# Fitting a minibinder to a MarR family regulator

The starting design is a 72-residue minibinder with four helices, set against a MarR family winged helix-turn-helix transcriptional regulator from Enterobacterales.

Target sequence: MFSSEISEFRYQLTRLARQLRRISQNDPQSWSRMLVVSAIDRMGNNVTPSELAMAEDIYSSNLAVILRQLEEEGMVERKTDATDRRKTRVRLTEKGCSVLAETPR

Starting design: QISLFELARPKEDRKLARAILAAIRVMQGGDEEEEEEEEEFAGLSAKDAVEVLKSMDPDDIKYLIEFAKAFQ

Predicted complex (target, then binder):
């Protein structure tokens, strides 16, 4: 009997790889933006750039550029930290949240 | 057009990413004992995940690795 866990893993890897290949060929920079937007959401949607950078390997060299791009696109915004005005917090805008949730307004 | 952000949200893709990372660490000579906590995809061991990855097209593996690093 073939293991159903192994078969499911192979199926999901194949599905995912095909989707990622298509996206990478059509819009290479969307990959980086997706990574950062997802991280902001998973980390509580109220994070400092330093906290994001500590999520190693994924955000190491281009985080500042990516955050600026996302801000220019209206996907994220920066707010002064409530307790320390020298710190900046990043969160998803309504537009950024809508893309993740795919909930129309 | 399917948004890249749709790929980042499903709980199954998050578990998948963790299994891929665990398998990669084993393939690079990592400690399998540390990877037991990475058995989050349908009970799949890191060792079994390695066997599946070895059977796949190398070009596809490249994309999967980059995706998995996003979900650490």
């Amino acid at each position: 009997m073939f293991s159903s866990e192994i078969s499911e893993f192979r199926y999901q890897l194949t599905r995912l790889a095909r989707q990622l290949r298509r996206i990478s060929q059509n819009d290479p920079q969307s990959w980086s933006r997706m990574l950062v937007v997802s991280a902001i959401d998973r980390m509580g949607n109220n994070v400092t750039p330093s906290e994001l950078a500590m999520a190693e390997d994924i955000y190491s060299s281009n985080l500042a550029v990516i955050l600026r791009q996302l801000e220019e696109e209206g996907m994220v915004e920066r707010k002064t930290d409530a307790t320390d005005r020298r710190k900046t917090r990043v969160r998803l805008t309504e537009k950024g949240c809508s893309v993740l949730a795919e909930t129309p307004r | 057009q399917i948004s890249l952000f749709e790929l980042a949200r499903p709980k199954e893709d998050r578990k998948l990413a963790r299994a891929i990372l665990a398998a990669i660490r084993v393939m690079q000579g990592g400690d399998e004992e540390e990877e037991e906590e990475e058995e989050e995809f349908a009970g799949l061991s890191a060792k079994d995940a390695v066997e599946v990855l070895k059977s796949m097209d190398p070009d596809d593996i490249k994309y999967l690795i980059e995706f998995a690093k996003a979900f650490q």

Binder helices 2, 3 and 4 gather around a hydrophobic stripe formed by the target's F9, L13, L16 and L20. Alongside it, binder D13 and D60 make salt bridges to target R15 and R21, while helix 1 reaches target I23, W31 and M34.

Nothing here has been made or tested: all structures and binding effects are computed predictions. Each mutant is compared with its parent, the best design so far.

## R9E and L16Q

According to the structural model, R9E with L16Q decreases binding. The mutant cannot be placed reliably. Binder R9 has no stable contact to lose, but binder L16 nestles among target F9, Q12, L13 and L16, a greasy pocket that probably suits polar glutamine poorly.

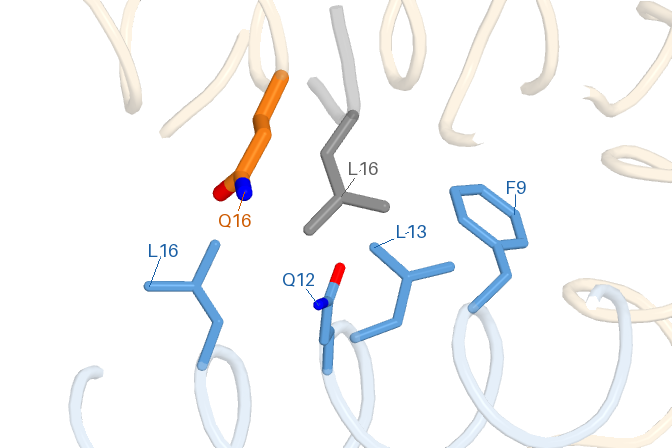
Binder L16Q beside target F9, Q12, L13 and L16, with the old side chain gray, the new one orange and target residues blue. The close-ups each come from a single predicted structure, whose polar contacts are dashed; the text goes by what most predictions agree on, which may be fewer bonds.

## L53V and A70D

The L53V/A70D mutant is predicted to bind more weakly than the parent. Its position is uncertain too. Valine shortens a side chain resting on target L13, and aspartate puts a charge beside target L35, so either could be costly.

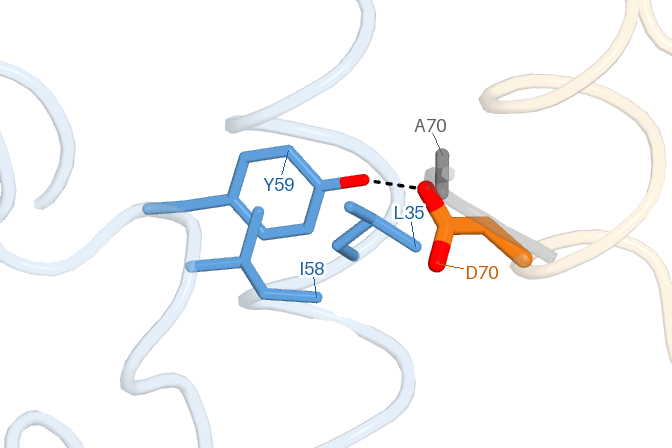
Binder A70D with target L35, I58 and Y59.

## L53I and E66K

With L53I and E66K, the binder is expected to bind more tightly. I53 only grazes target L13, but K66 extends its predecessor's contact with target W31 to L35 and I58, plausibly through lysine's long hydrocarbon stem. The backbones of binder K69 and A70 also gain hydrogen bonds to target R42 and S38. Both substitutions carry forward.

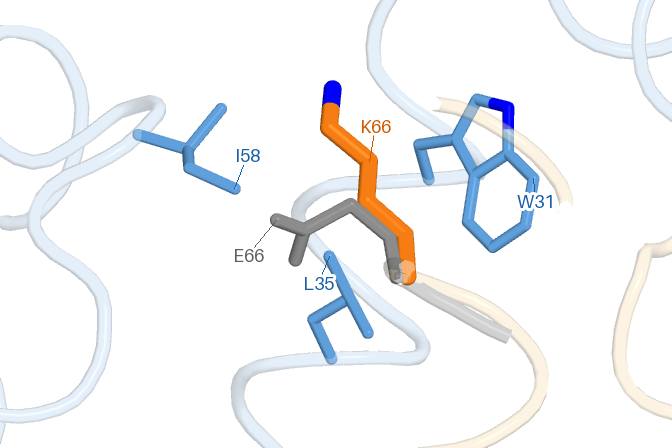
Binder E66K with target W31, L35 and I58, the old binder overlaid on the new pose.

## L44V and Y63M

Judged against the parent, the L44V/Y63M mutant has a firmer predicted hold. V44 retains target E5 and F9 but loses I6. M63 retains target L20 and R21 and trades S24 for W31, so flexible methionine may fit this hydrophobic corner better than tyrosine. This mutant becomes the parent.

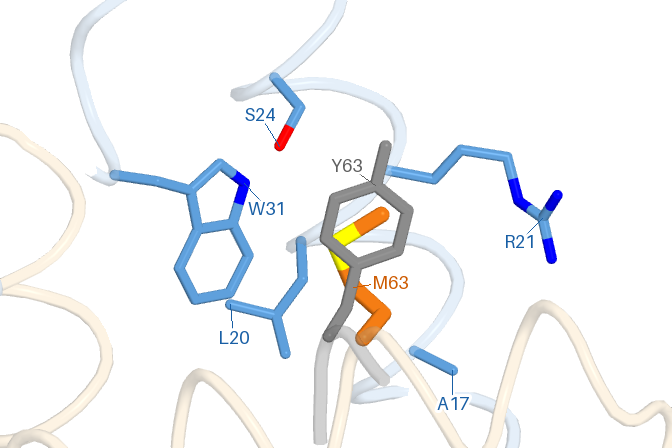
Binder Y63M among target A17, L20, R21, S24 and W31.

## S55K and D59N

Together, S55K and D59N do essentially nothing to predicted binding. Faint contacts with target R10 and R21 disappear, as does binder F67's contact with target W31. These two edge positions seem to contribute little, and the parent stays.

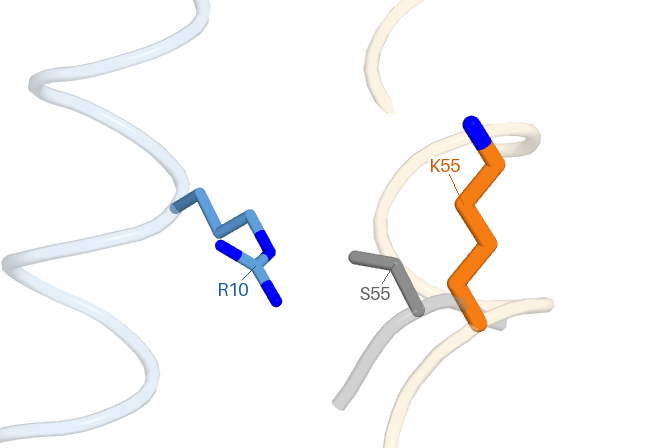
Binder S55K near target R10.

## R14I and D60F

Carrying R14I and D60F, the binder forms a much weaker modelled interaction. No dependable pose emerges. Binder R14 only brushes target L100, whereas D60 lies against target A17 and pairs with R21. Swapping that salt bridge for a bulky ring is the likelier problem.

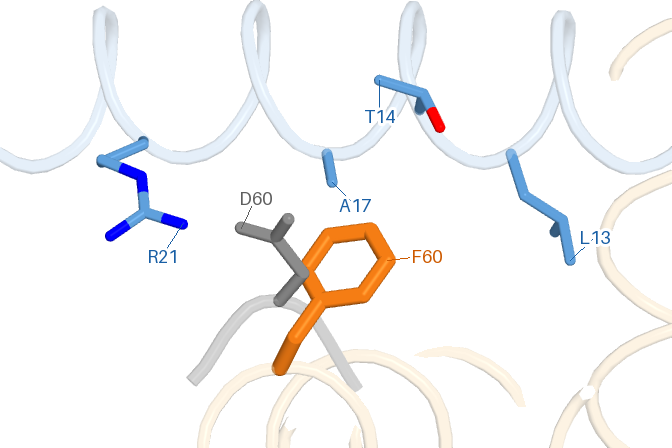
Binder D60F, overlaid on the parent's pose, with target L13, T14, A17 and R21.

## L16S, K66L and F67I

The model has L16S, K66L and F67I sharply decreasing binding. It cannot settle on a placement. Serine probably underfills the pocket at target F9 and L13, while isoleucine lacks the broad ring that spans target L16, L20 and W31. K66 also touches that tryptophan, so the blame cannot be divided.

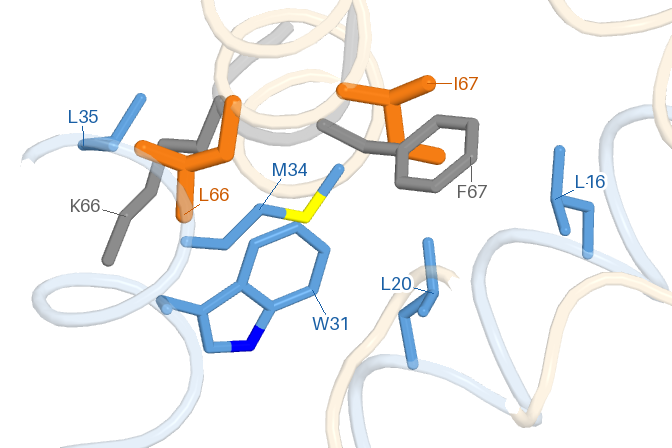
Binder F67I and K66L with target L16, L20, W31, M34 and L35.

## F5Y, I20T and A70L

For the F5Y/I20T/A70L mutant, predicted binding is far stronger than the parent's. The pose shifts. Where F5 lay against target M34, V37, V99 and L100, Y5 meets P104 in the target's C-terminal tail. Binder L4 leaves target I23, S30 and W31 for T103, and binder R14 also reaches P104.

L70 covers target W31, M34 and L35, more hydrophobic surface than alanine did, though its backbone bond to S38 goes. T20 merely skims target L13. No single substitution can claim the gain, and all three carry forward.

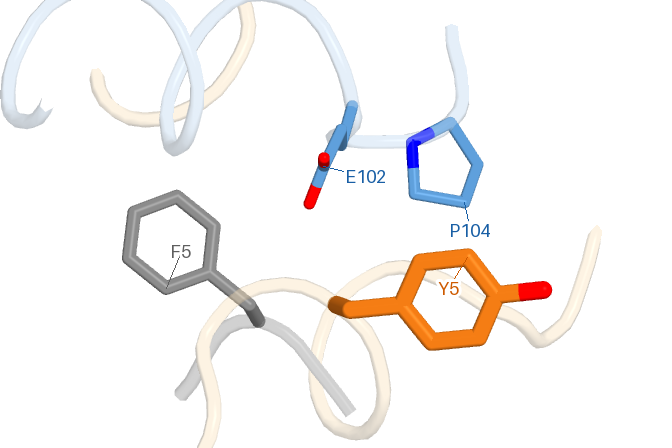
Binder F5Y with target E102 and P104, the old binder overlaid on the new pose.

## R9A and E39P

With R9A and E39P, the binder is expected to bind far less tightly. Binder R9 only grazes target P104 and E39 has no lasting contact, so their own contacts explain little. Yet the pose shifts: binder L4, Y5 and R14 lose their contacts with target T103 and P104, and L4 returns to target I23, S30 and W31.

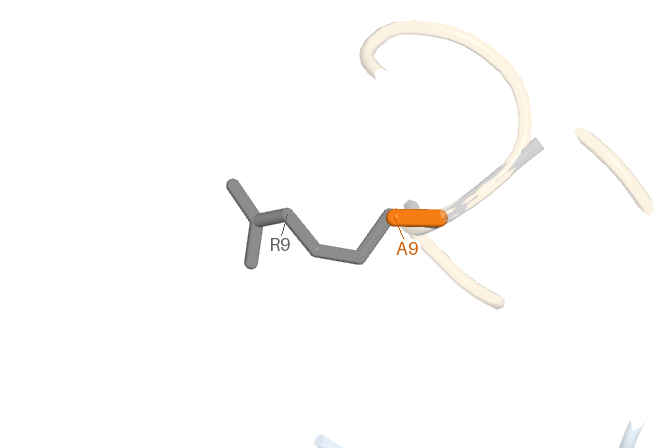
Binder R9A, the old binder overlaid on the new pose, with no target residue close enough to draw.

## L7Y, L16Y and K69H

The predicted hold of the L7Y/L16Y/K69H mutant is much looser. Y7 trades target L20 and M34 for I23. Y16 loses target L16, perhaps being too large for the pocket, and H69 keeps only faint contact with target S38 and R42. Binder R14 and R18 also lose their hydrogen bonds to the backbone of target R105.

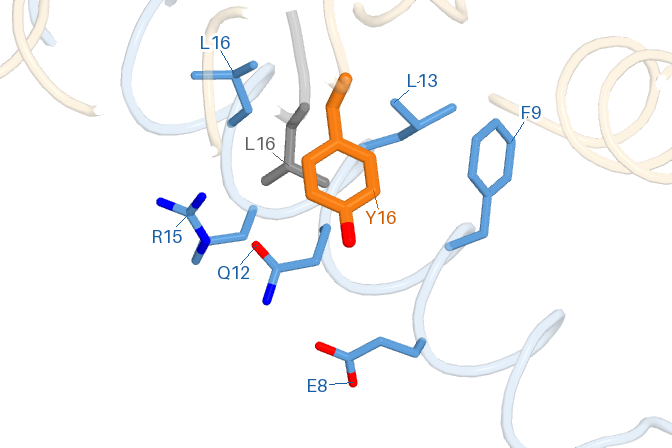
Binder L16Y among target E8, F9, Q12, L13, R15 and L16.

## F41Y and A42P

F41Y and A42P greatly reduce predicted binding. Y41 sits more fully against target F9 than phenylalanine did, but P42 leaves F9 and just brushes target E5. Proline may distort this loop. The pose shifts, and the contacts with target T103 and P104 are lost.

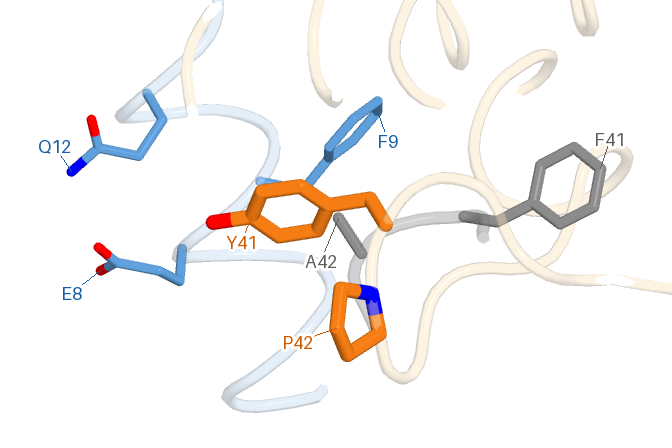
Binder F41Y and A42P with target E8, F9 and Q12.

## L4I, R18V and F41L

Carrying L4I, R18V and F41L, the binder makes a weaker computed interaction than the parent. I4 keeps target M34 but exchanges T103 for S30 and W31, while L41 remains marginal at target F9. Valine cannot replace R18's hydrogen bond to the backbone of target R105, and binder Y5 and R14 lose tail contacts too, which probably accounts for the decline.

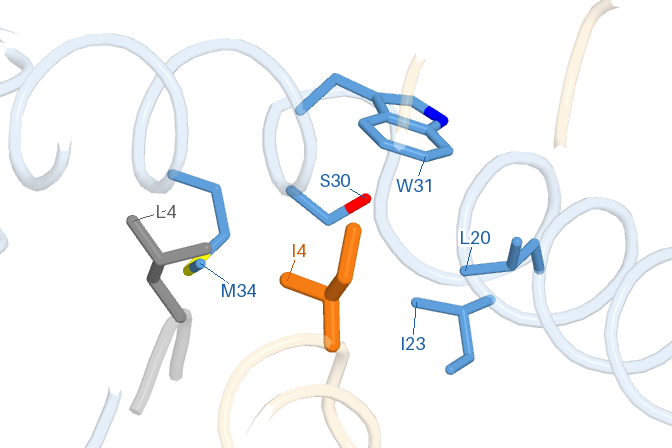
Binder L4I with target L20, I23, S30, W31 and M34, the old binder overlaid on the new pose.

## T20I, A49L and M63A

In the model, T20I, A49L and M63A decrease binding steeply. The mutant has no trustworthy pose. Earlier parents tolerated I20, so suspicion falls on the others: leucine may crowd target F9, and alanine removes most of a side chain touching target L20, R21 and W31.

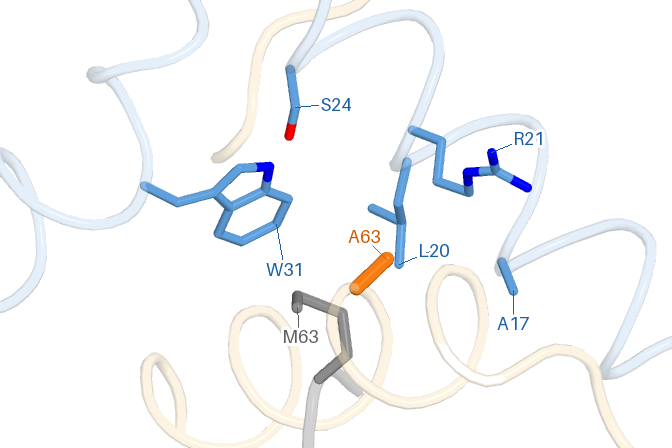
Binder M63A among target A17, L20, R21, S24 and W31.

## I53A, D60A and L70V

Predicted binding of the I53A/D60A/L70V mutant is far weaker than the parent's. All three side chains shrink. A53 loses a light touch on target L13, A60 forfeits the salt bridge to target R21, and V70 loses target W31 while regaining the backbone bond to S38. The pose also shifts away from target T103 and P104.

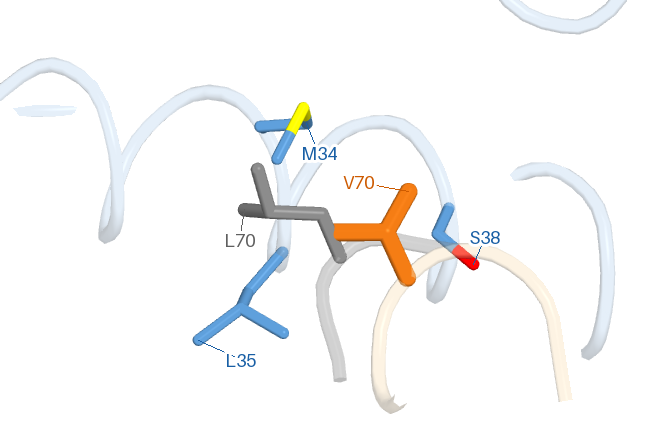
Binder L70V with target M34, L35 and S38, the old binder overlaid on the new pose.

## R9A and D13S

With R9A and D13S, the binder is expected to bind less tightly. Uncharged serine gives up the salt bridge to target R15 and most of the contact with target L16. A9 has no stable partner, and binder L4, Y5 and R14 again let go of target T103 and P104.

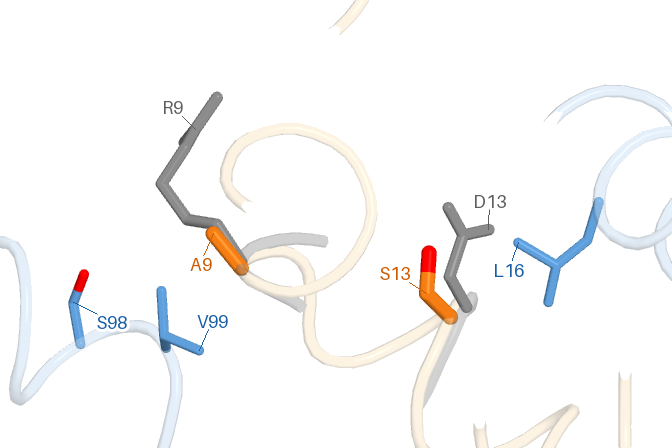
Binder D13S and R9A with target L16, S98 and V99, the old binder overlaid on the new pose.

## R9A and D59E

Compared with the parent, the R9A/D59E mutant has a much looser predicted hold. Locally it gains: A9's backbone hydrogen-bonds to target T103, and the longer E59 lies against target R21. But binder L4, Y5 and R14 lose their T103 and P104 contacts, as in every R9A mutant. R9 may help organize this region, though it is never changed alone.

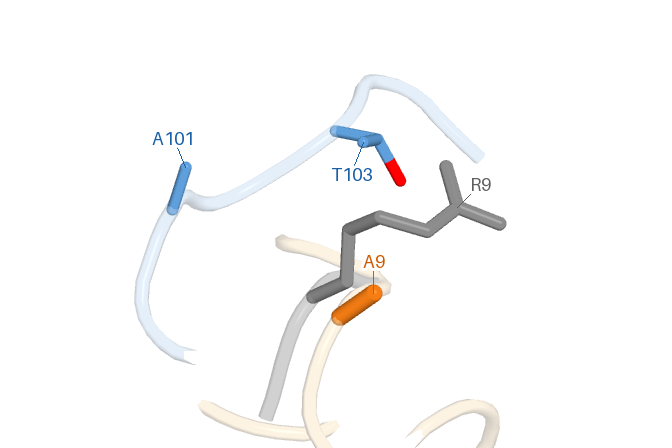
Binder R9A with target A101 and T103, the old binder overlaid on the new pose.

## What this target wants

The best design carries F5Y, I20T, L44V, L53I, Y63M, E66K and A70L. It has a confidently modelled interface and is predicted to bind far better than the start.

Final design: QISLYELARPKEDRKLARATLAAIRVMQGGDEEEEEEEEEFAGVSAKDAVEVIKSMDPDDIKMLIKFAKLFQ

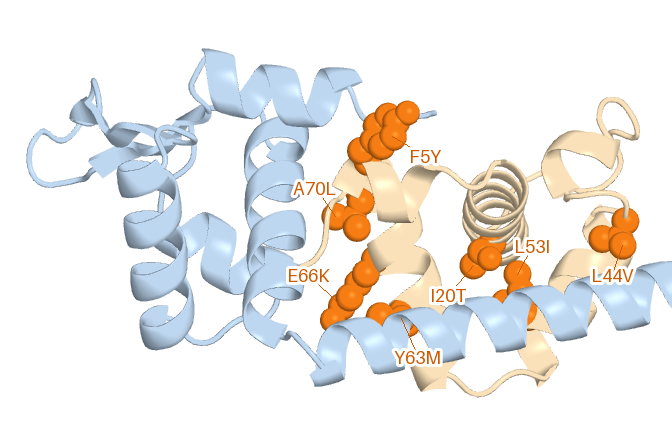
The final complex, with the target pale blue, the binder pale orange and side chains that differ from the start as orange spheres.

Because substitutions come in groups, single-position lessons are inferences. The predictions favor well-fitted hydrophobic side chains along the target's stripe from F9 to L20: binder L16, L64 and F67, with small A42, V44 and A49 around target F9. They also favor binder M63, K66 and L70 over the patch formed by target W31, M34 and L35.

At the edges, the predictions favor aspartates at binder 13 and 60, facing target R15 and R21. Binder L4, Y5, R14 and R18 hold the target's tail from T103 to R105, perhaps supported by R9.

The changes to avoid, on these predictions, are polar or oversized residues at binder 16, a negative charge or possibly valine at 70, alanine at 63, loop prolines at 39 or 42, and anything that breaks the salt bridges or releases the tail.